A minibinder against the Porphyromonas hydrolase TatD

A tyrosine on a helix near the C-terminus of the target, the hydrolase TatD from Porphyromonas, marked the binding site. Charged residues lay to one side of it and a largely hydrophobic patch to the other. All structures and effects on binding described here were predicted by computation, and none was measured in a laboratory.

Target sequence: MALFVVDPIQEELPSGSNFLTIGIHPMSLRQDLTLEEGESILREYLQNPKGNNIVAIGEIGWDRRSSISLDEQTAWVEMQLRIASEYCLPCFFHMVGGWDRLLSLASVRGLLPHPPAWIVHGFRGKQMLLEQLYRASIIVSLRVVPSDPGILSWLKEKPFLLESDESSQDITDVYSVFAEALGISIGDLKAHIYKAFLANIHI

Starting binder, 83 residues: SKFVDEAQEVVATVAGRADKARFTRPHRARFFYEMALDFLEHLIARVKEDLGVPQNRRDLATAQRQRALYTRRLAQVRERIAQ

Here is the predicted structure of the unmutated complex.
Amino acid sequence: MALFVVDPIQEELPSGSNFLTIGIHPMSLRQDLTLEEGESILREYLQNPKGNNIVAIGEIGWDRRSSISLDEQTAWVEMQLRIASEYCLPCFFHMVGGWDRLLSLASVRGLLPHPPAWIVHGFRGKQMLLEQLYRASIIVSLRVVPSDPGILSWLKEKPFLLESDESSQDITDVYSVFAEALGISIGDLKAHIYKAFLANIHI
Amino acid sequence: SKFVDEAQEVVATVAGRADKARFTRPHRARFFYEMALDFLEHLIARVKEDLGVPQNRRDLATAQRQRALYTRRLAQVRERIAQ
């Protein structure tokens, strides 16, 4: 089971009936692209998904390598969070820096109508940051077994998701590697992941 | 067992979502039936590890009936998608 990631600034909707995440990535932002233009394009895709099933807003977030400042990126995240709330869609976050901004927005998250789930994809941070995210009701999606075994030990009784690299890695292999690292059966791991998925992703 | 009880709840939730989508949103129904059947195979394998326990034999019978039902419903949903 795979979610296709679409950035409407970079690509057209795929053919067929896929499950998609749609979001304007911080690396797609340009000075000549206004918030109004980006919002219009995103809404067009959400309103006319061409047979696809849109299940989340993402990837959105912050990247220090972008030509647009973190403050400007925050305006784009805020716009997309408003749309996610309107459509009752969870959010997948891309994070290369900007953690303080994510946590600041999380502190006012409950003021949004229908606050959807927030998921940091591809998490590779340290345990202190992980604990901050979970205190803010932000969960993680993991691709690679953390090198610090304490992270998995801390996380194993909390909701989390698994993901694969779309280009190179079978999700079945990810499940096998994580089950071995956790010392549980693949069936037990799937039960944990499916519970987290069902609570956070509303297909 | 505790795992089996929890797994049965998860299967019921997922299949319930599939059933609600069965006629109106066939791609969502397919997605959830496929998820239910995938998880049922793990559940069936787990209860087969200790068939000496009478509850596991009852749980196996229940899971096998669920697998048969959702296999049929998935086939019907796939047929509708193909049209």

The binder met the target with two helices. On helix 1, F3 rested against target G187 and D188, E6 and V10 met K195, and V14 and R17 met L198. On helix 2, H27, R28, F31 and F32 faced the patch around target S17, F19 and I203. Binder M35, D38 and F39 surrounded the tyrosine, Y194, while H42 and R46 reached the charged end of the site.

The first candidate, H42Q, ranked lower than the starting design. The histidine on helix 2 had lain against target G187 and K190 and hydrogen-bonded to the lysine. The glutamine variant could not be placed reliably on the target, so its contacts offered no explanation.

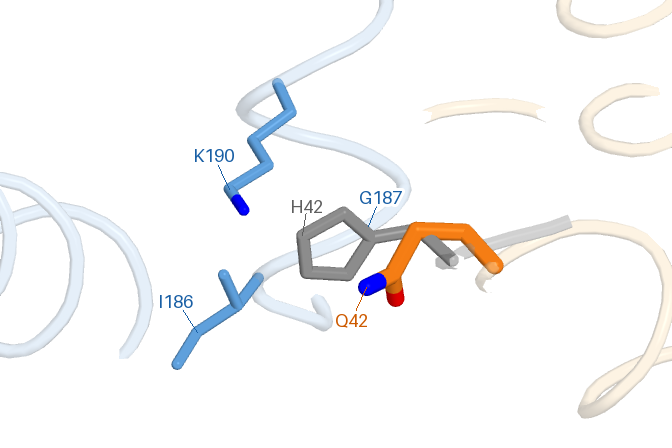
H42Q beside target I186, G187 and K190, with the old side chain in gray, the new one in orange and target residues in blue. These views use one predicted model apiece and draw its polar contacts as dashes; a bond that most other predictions lack is treated as absent in the text.

M35L, also on helix 2, left the ranking about the same and was not kept. Methionine had touched target Y194 and F197, whereas the shorter, branched leucine reached only Y194. The hydrogen bond from binder D38 to Y194 also disappeared, with no evident net cost.

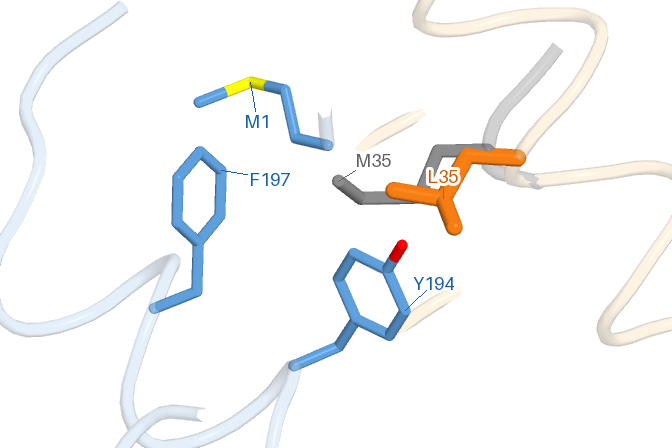
M35L with target M1, Y194 and F197.

H42N brought a predicted loss. Like glutamine, asparagine left the binder's placement uncertain. Both amides can form hydrogen bonds, so the histidine's advantage may have come from the fit of its ring against target G187 and K190.

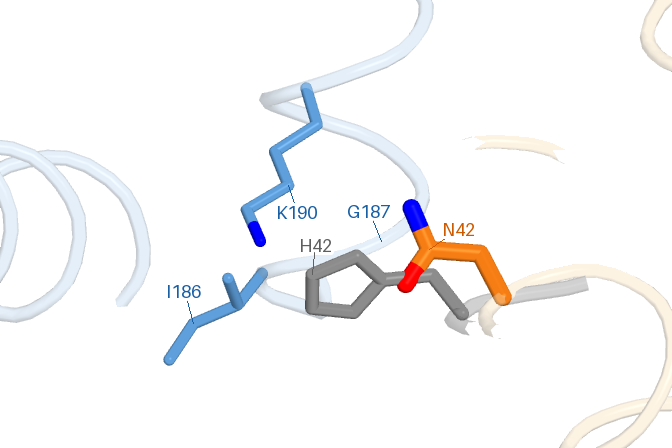
H42N with target I186, G187 and K190.

R28V ranked far higher and became the best design so far. Near the start of helix 2, arginine had contacted target I203. Valine kept that contact and added F19, while binder T13 came against target L198. A compact nonpolar side chain probably suited this hydrophobic patch better than a long, charged one.

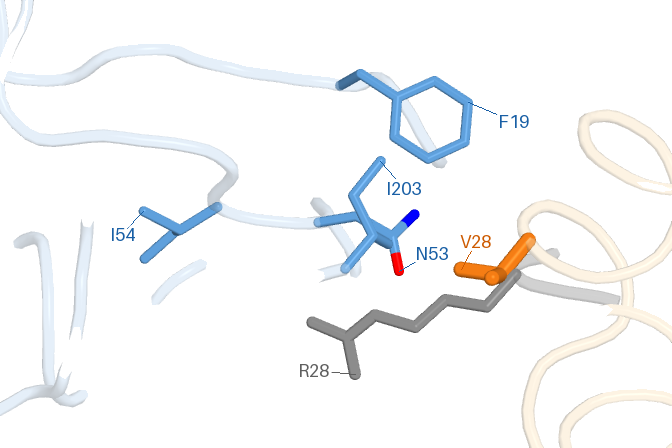
R28V among target F19, N53, I54 and I203.

With F3D added to that design, the binder was predicted to bind more weakly, and the mutation was dropped. The phenylalanine on helix 1 had covered target G187 and D188. Aspartate instead put a negative charge close to D188, so repulsion likely compounded the loss of packing.

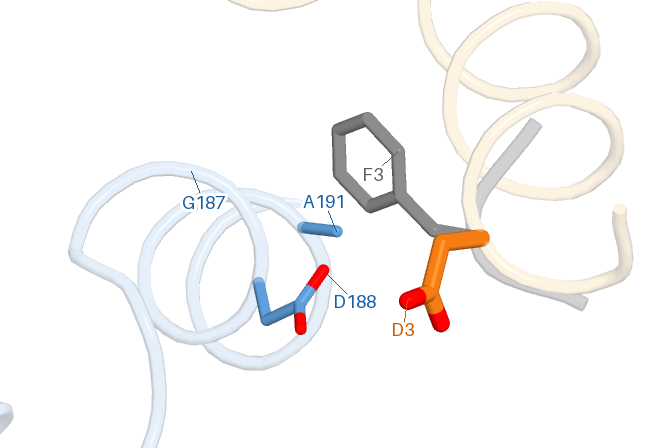
F3D near target G187, D188 and A191.

F32Y gave a large predicted gain and was carried forward with R28V. The ring on helix 2 still lay against target I203, but tyrosine also hydrogen-bonded to that residue's backbone. Binder R17 gained a hydrogen bond to target H202 as well. The added hydroxyl plausibly anchored the end of the target chain without sacrificing nonpolar contact.

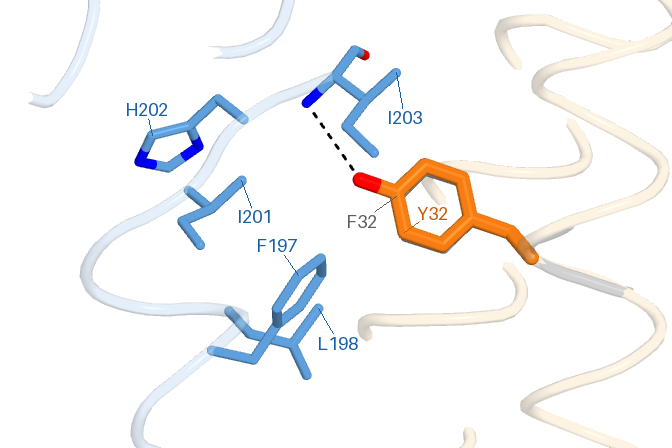
F32Y with target F197, L198, I201, H202 and I203.

F39M ranked higher and joined R28V/F32Y in the best design so far. Phenylalanine on helix 2 had contacted target K190, A191 and Y194, and methionine retained A191 and Y194. Elsewhere, binder F3 reached target A191, D38 settled against K190 and R25 hydrogen-bonded to N53, although R17 lost its bond to H202. The flexible side chain may have let the binder seat more comfortably on the target helix.

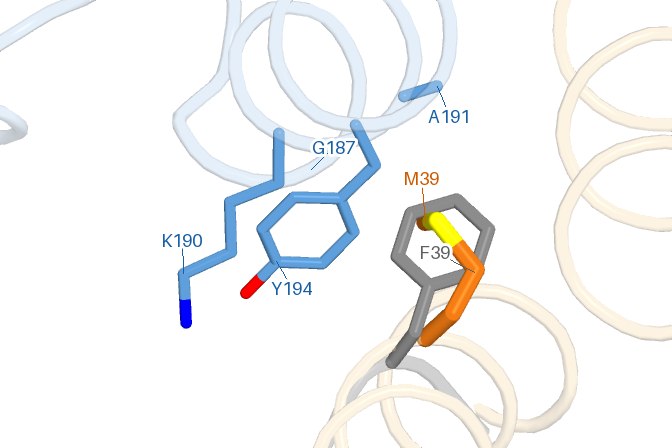
F39M facing target G187, K190, A191 and Y194.

R46Y made no clear difference to the ranking, so arginine stayed. On helix 2, it had formed a salt bridge with target D188 and a hydrogen bond to S185, whereas tyrosine found no lasting partner. These polar links at the edge of the site apparently contributed little, perhaps because water competed for them.

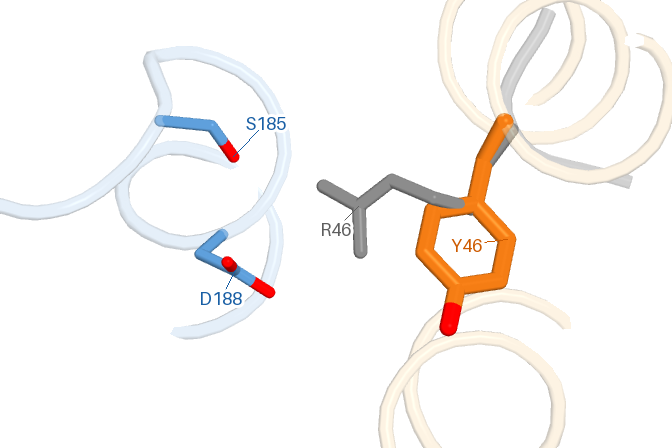
R46Y near target S185 and D188.

V10Y caused a large predicted loss. Valine on helix 1 had sat against target Y194 and K195, while tyrosine touched Y194 and L198. Farther away, binder R17 lost its hold on target H202 and the I201 backbone, and V28 parted from N53. The bulky ring may have shifted the binder enough to loosen its contact with these loops.

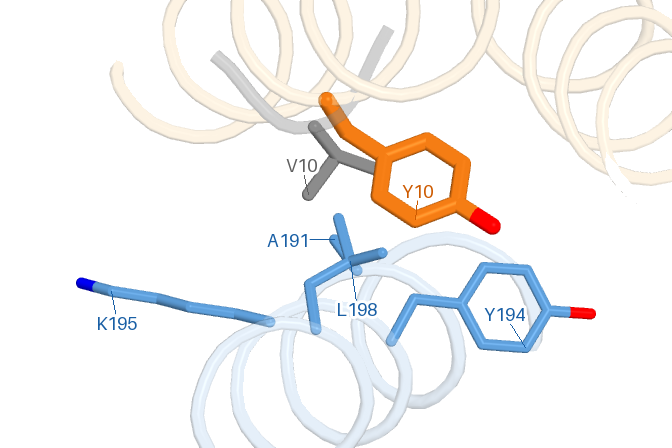
V10Y with target A191, Y194, K195 and L198.

The R46K candidate ranked about level with the best design so far and was set aside. Lysine preserved the positive charge but did not maintain arginine's links to target S185 and D188. As with tyrosine, this suggested that the interface depended little on position 46.

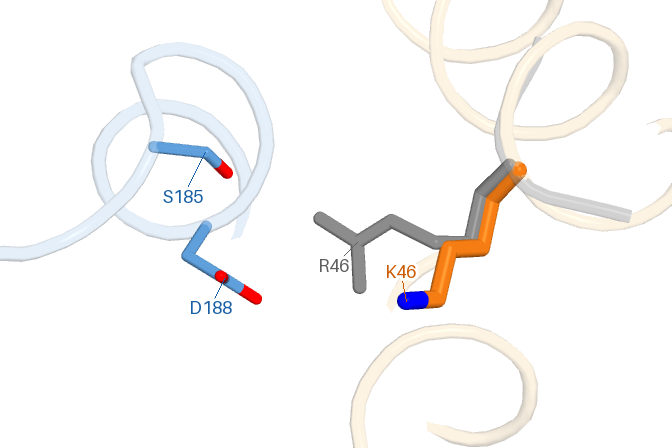
R46K near target S185 and D188.

T13I produced neither a predicted gain nor a loss and was not retained. Threonine and isoleucine both met target L198 from helix 1. A salt bridge appeared between binder E9 and target K195, along with a hydrogen bond from binder R17 to target H202, but these did not translate into a higher rank.

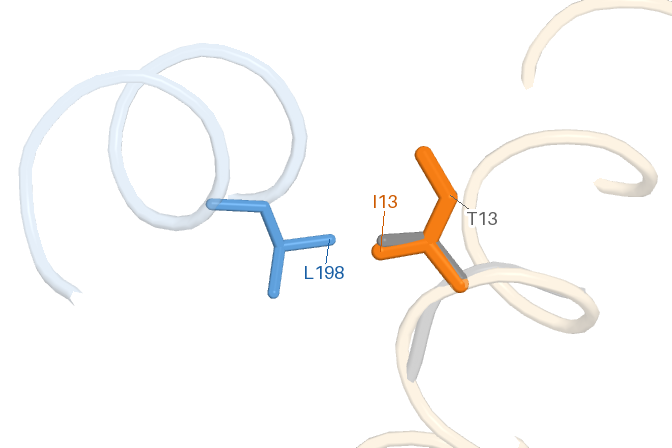
T13I beside target L198.

The ranking hardly moved with H27V, and histidine remained at the start of helix 2. Valine kept the contact with target S17 and extended it to F19. Extra nonpolar contact at this position was evidently not enough to improve the design.

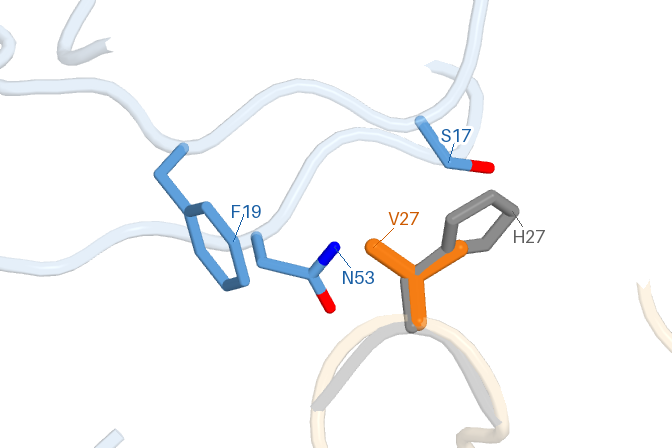
H27V with target S17, F19 and N53.

V14W was predicted to bind about as tightly as the best design so far and was not adopted. Where valine on helix 1 had touched only target L198, tryptophan also reached Y194 and F197. However, binder M35 lost contact with target F197, and H42 with I186, so the large ring may simply have traded one area of packing for another.

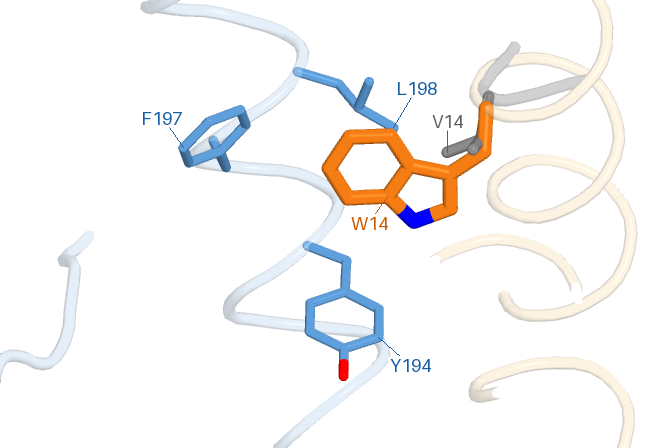
V14W facing target Y194, F197 and L198.

V10E ranked lower. In place of valine's packing against target Y194 and K195, glutamate only grazed K195 and L198 and formed no salt bridge with the lysine. Binder F3 also came away from target G187, D188 and A191, though binder D38 and H42 gained contacts. Taken with V10Y, this pointed to a preference for a small nonpolar side chain here.

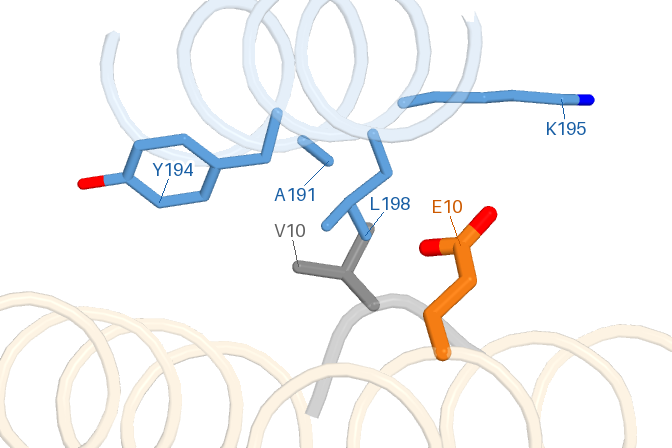
V10E with target A191, Y194, K195 and L198.

The M39Y candidate was predicted to bind far more weakly. Tyrosine touched target A191 and Y194 just as methionine had, so its own contacts did not explain the result. Binder F3, however, lost target G187, D188 and A191, while H42 gained D188 and D38 packed against Y194. A rigid ring, longer than the original phenylalanine by a hydroxyl, may have pushed the start of helix 1 away from the target.

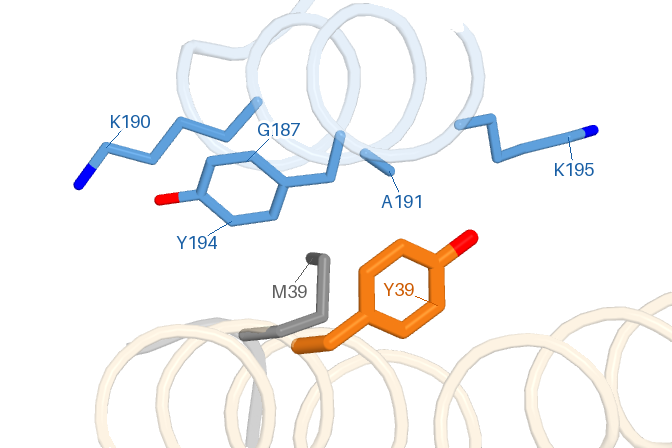
M39Y among target G187, K190, A191, Y194 and K195.

F31M ranked about the same, and phenylalanine was kept. From helix 2, the ring had spanned target M1, F19, F197 and I203. Methionine held all but F197, and binder Y32 no longer packed against I203. A sizeable hydrophobic side chain seemed sufficient here, even without a ring.

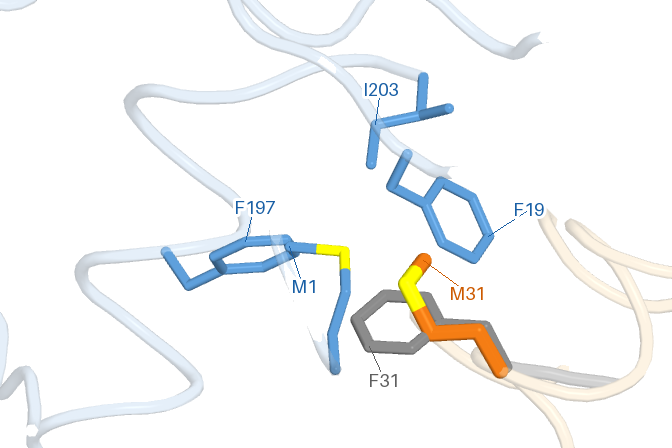
F31M with target M1, F19, F197 and I203.

The best design overall was R28V/F32Y/F39M. It ranked far higher than the starting design, and its interface was modelled with confidence.

Final binder sequence: SKFVDEAQEVVATVAGRADKARFTRPHVARFYYEMALDMLEHLIARVKEDLGVPQNRRDLATAQRQRALYTRRLAQVRERIAQ

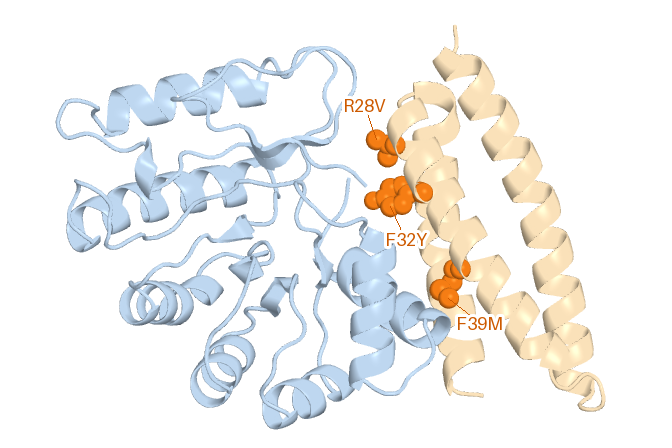
The whole final complex, with the target in pale blue, the binder in pale orange and the side chains changed by R28V/F32Y/F39M as orange spheres.

Against this target, the predictions favored a closely fitted hydrophobic face with well-placed polar groups. At the patch around target F19 and I203, that meant a compact valine at binder position 28, a sizeable nonpolar residue at 31, and a tyrosine at 32 that could hydrogen-bond to the I203 backbone. Along the target helix carrying Y194, they favored a flexible methionine at 39, a small valine at 10, phenylalanine at 3 and histidine at 42. Binder R17 and D38 supplied further polar contacts but were never varied, and positions 13, 14, 27, 35 and 46 tolerated the mutations tried without benefit. The predictions argued against arginine at 28, an acid at 3 beside target D188, bulk or negative charge at 10, amides at 42, and aromatic rings, especially tyrosine, at 39.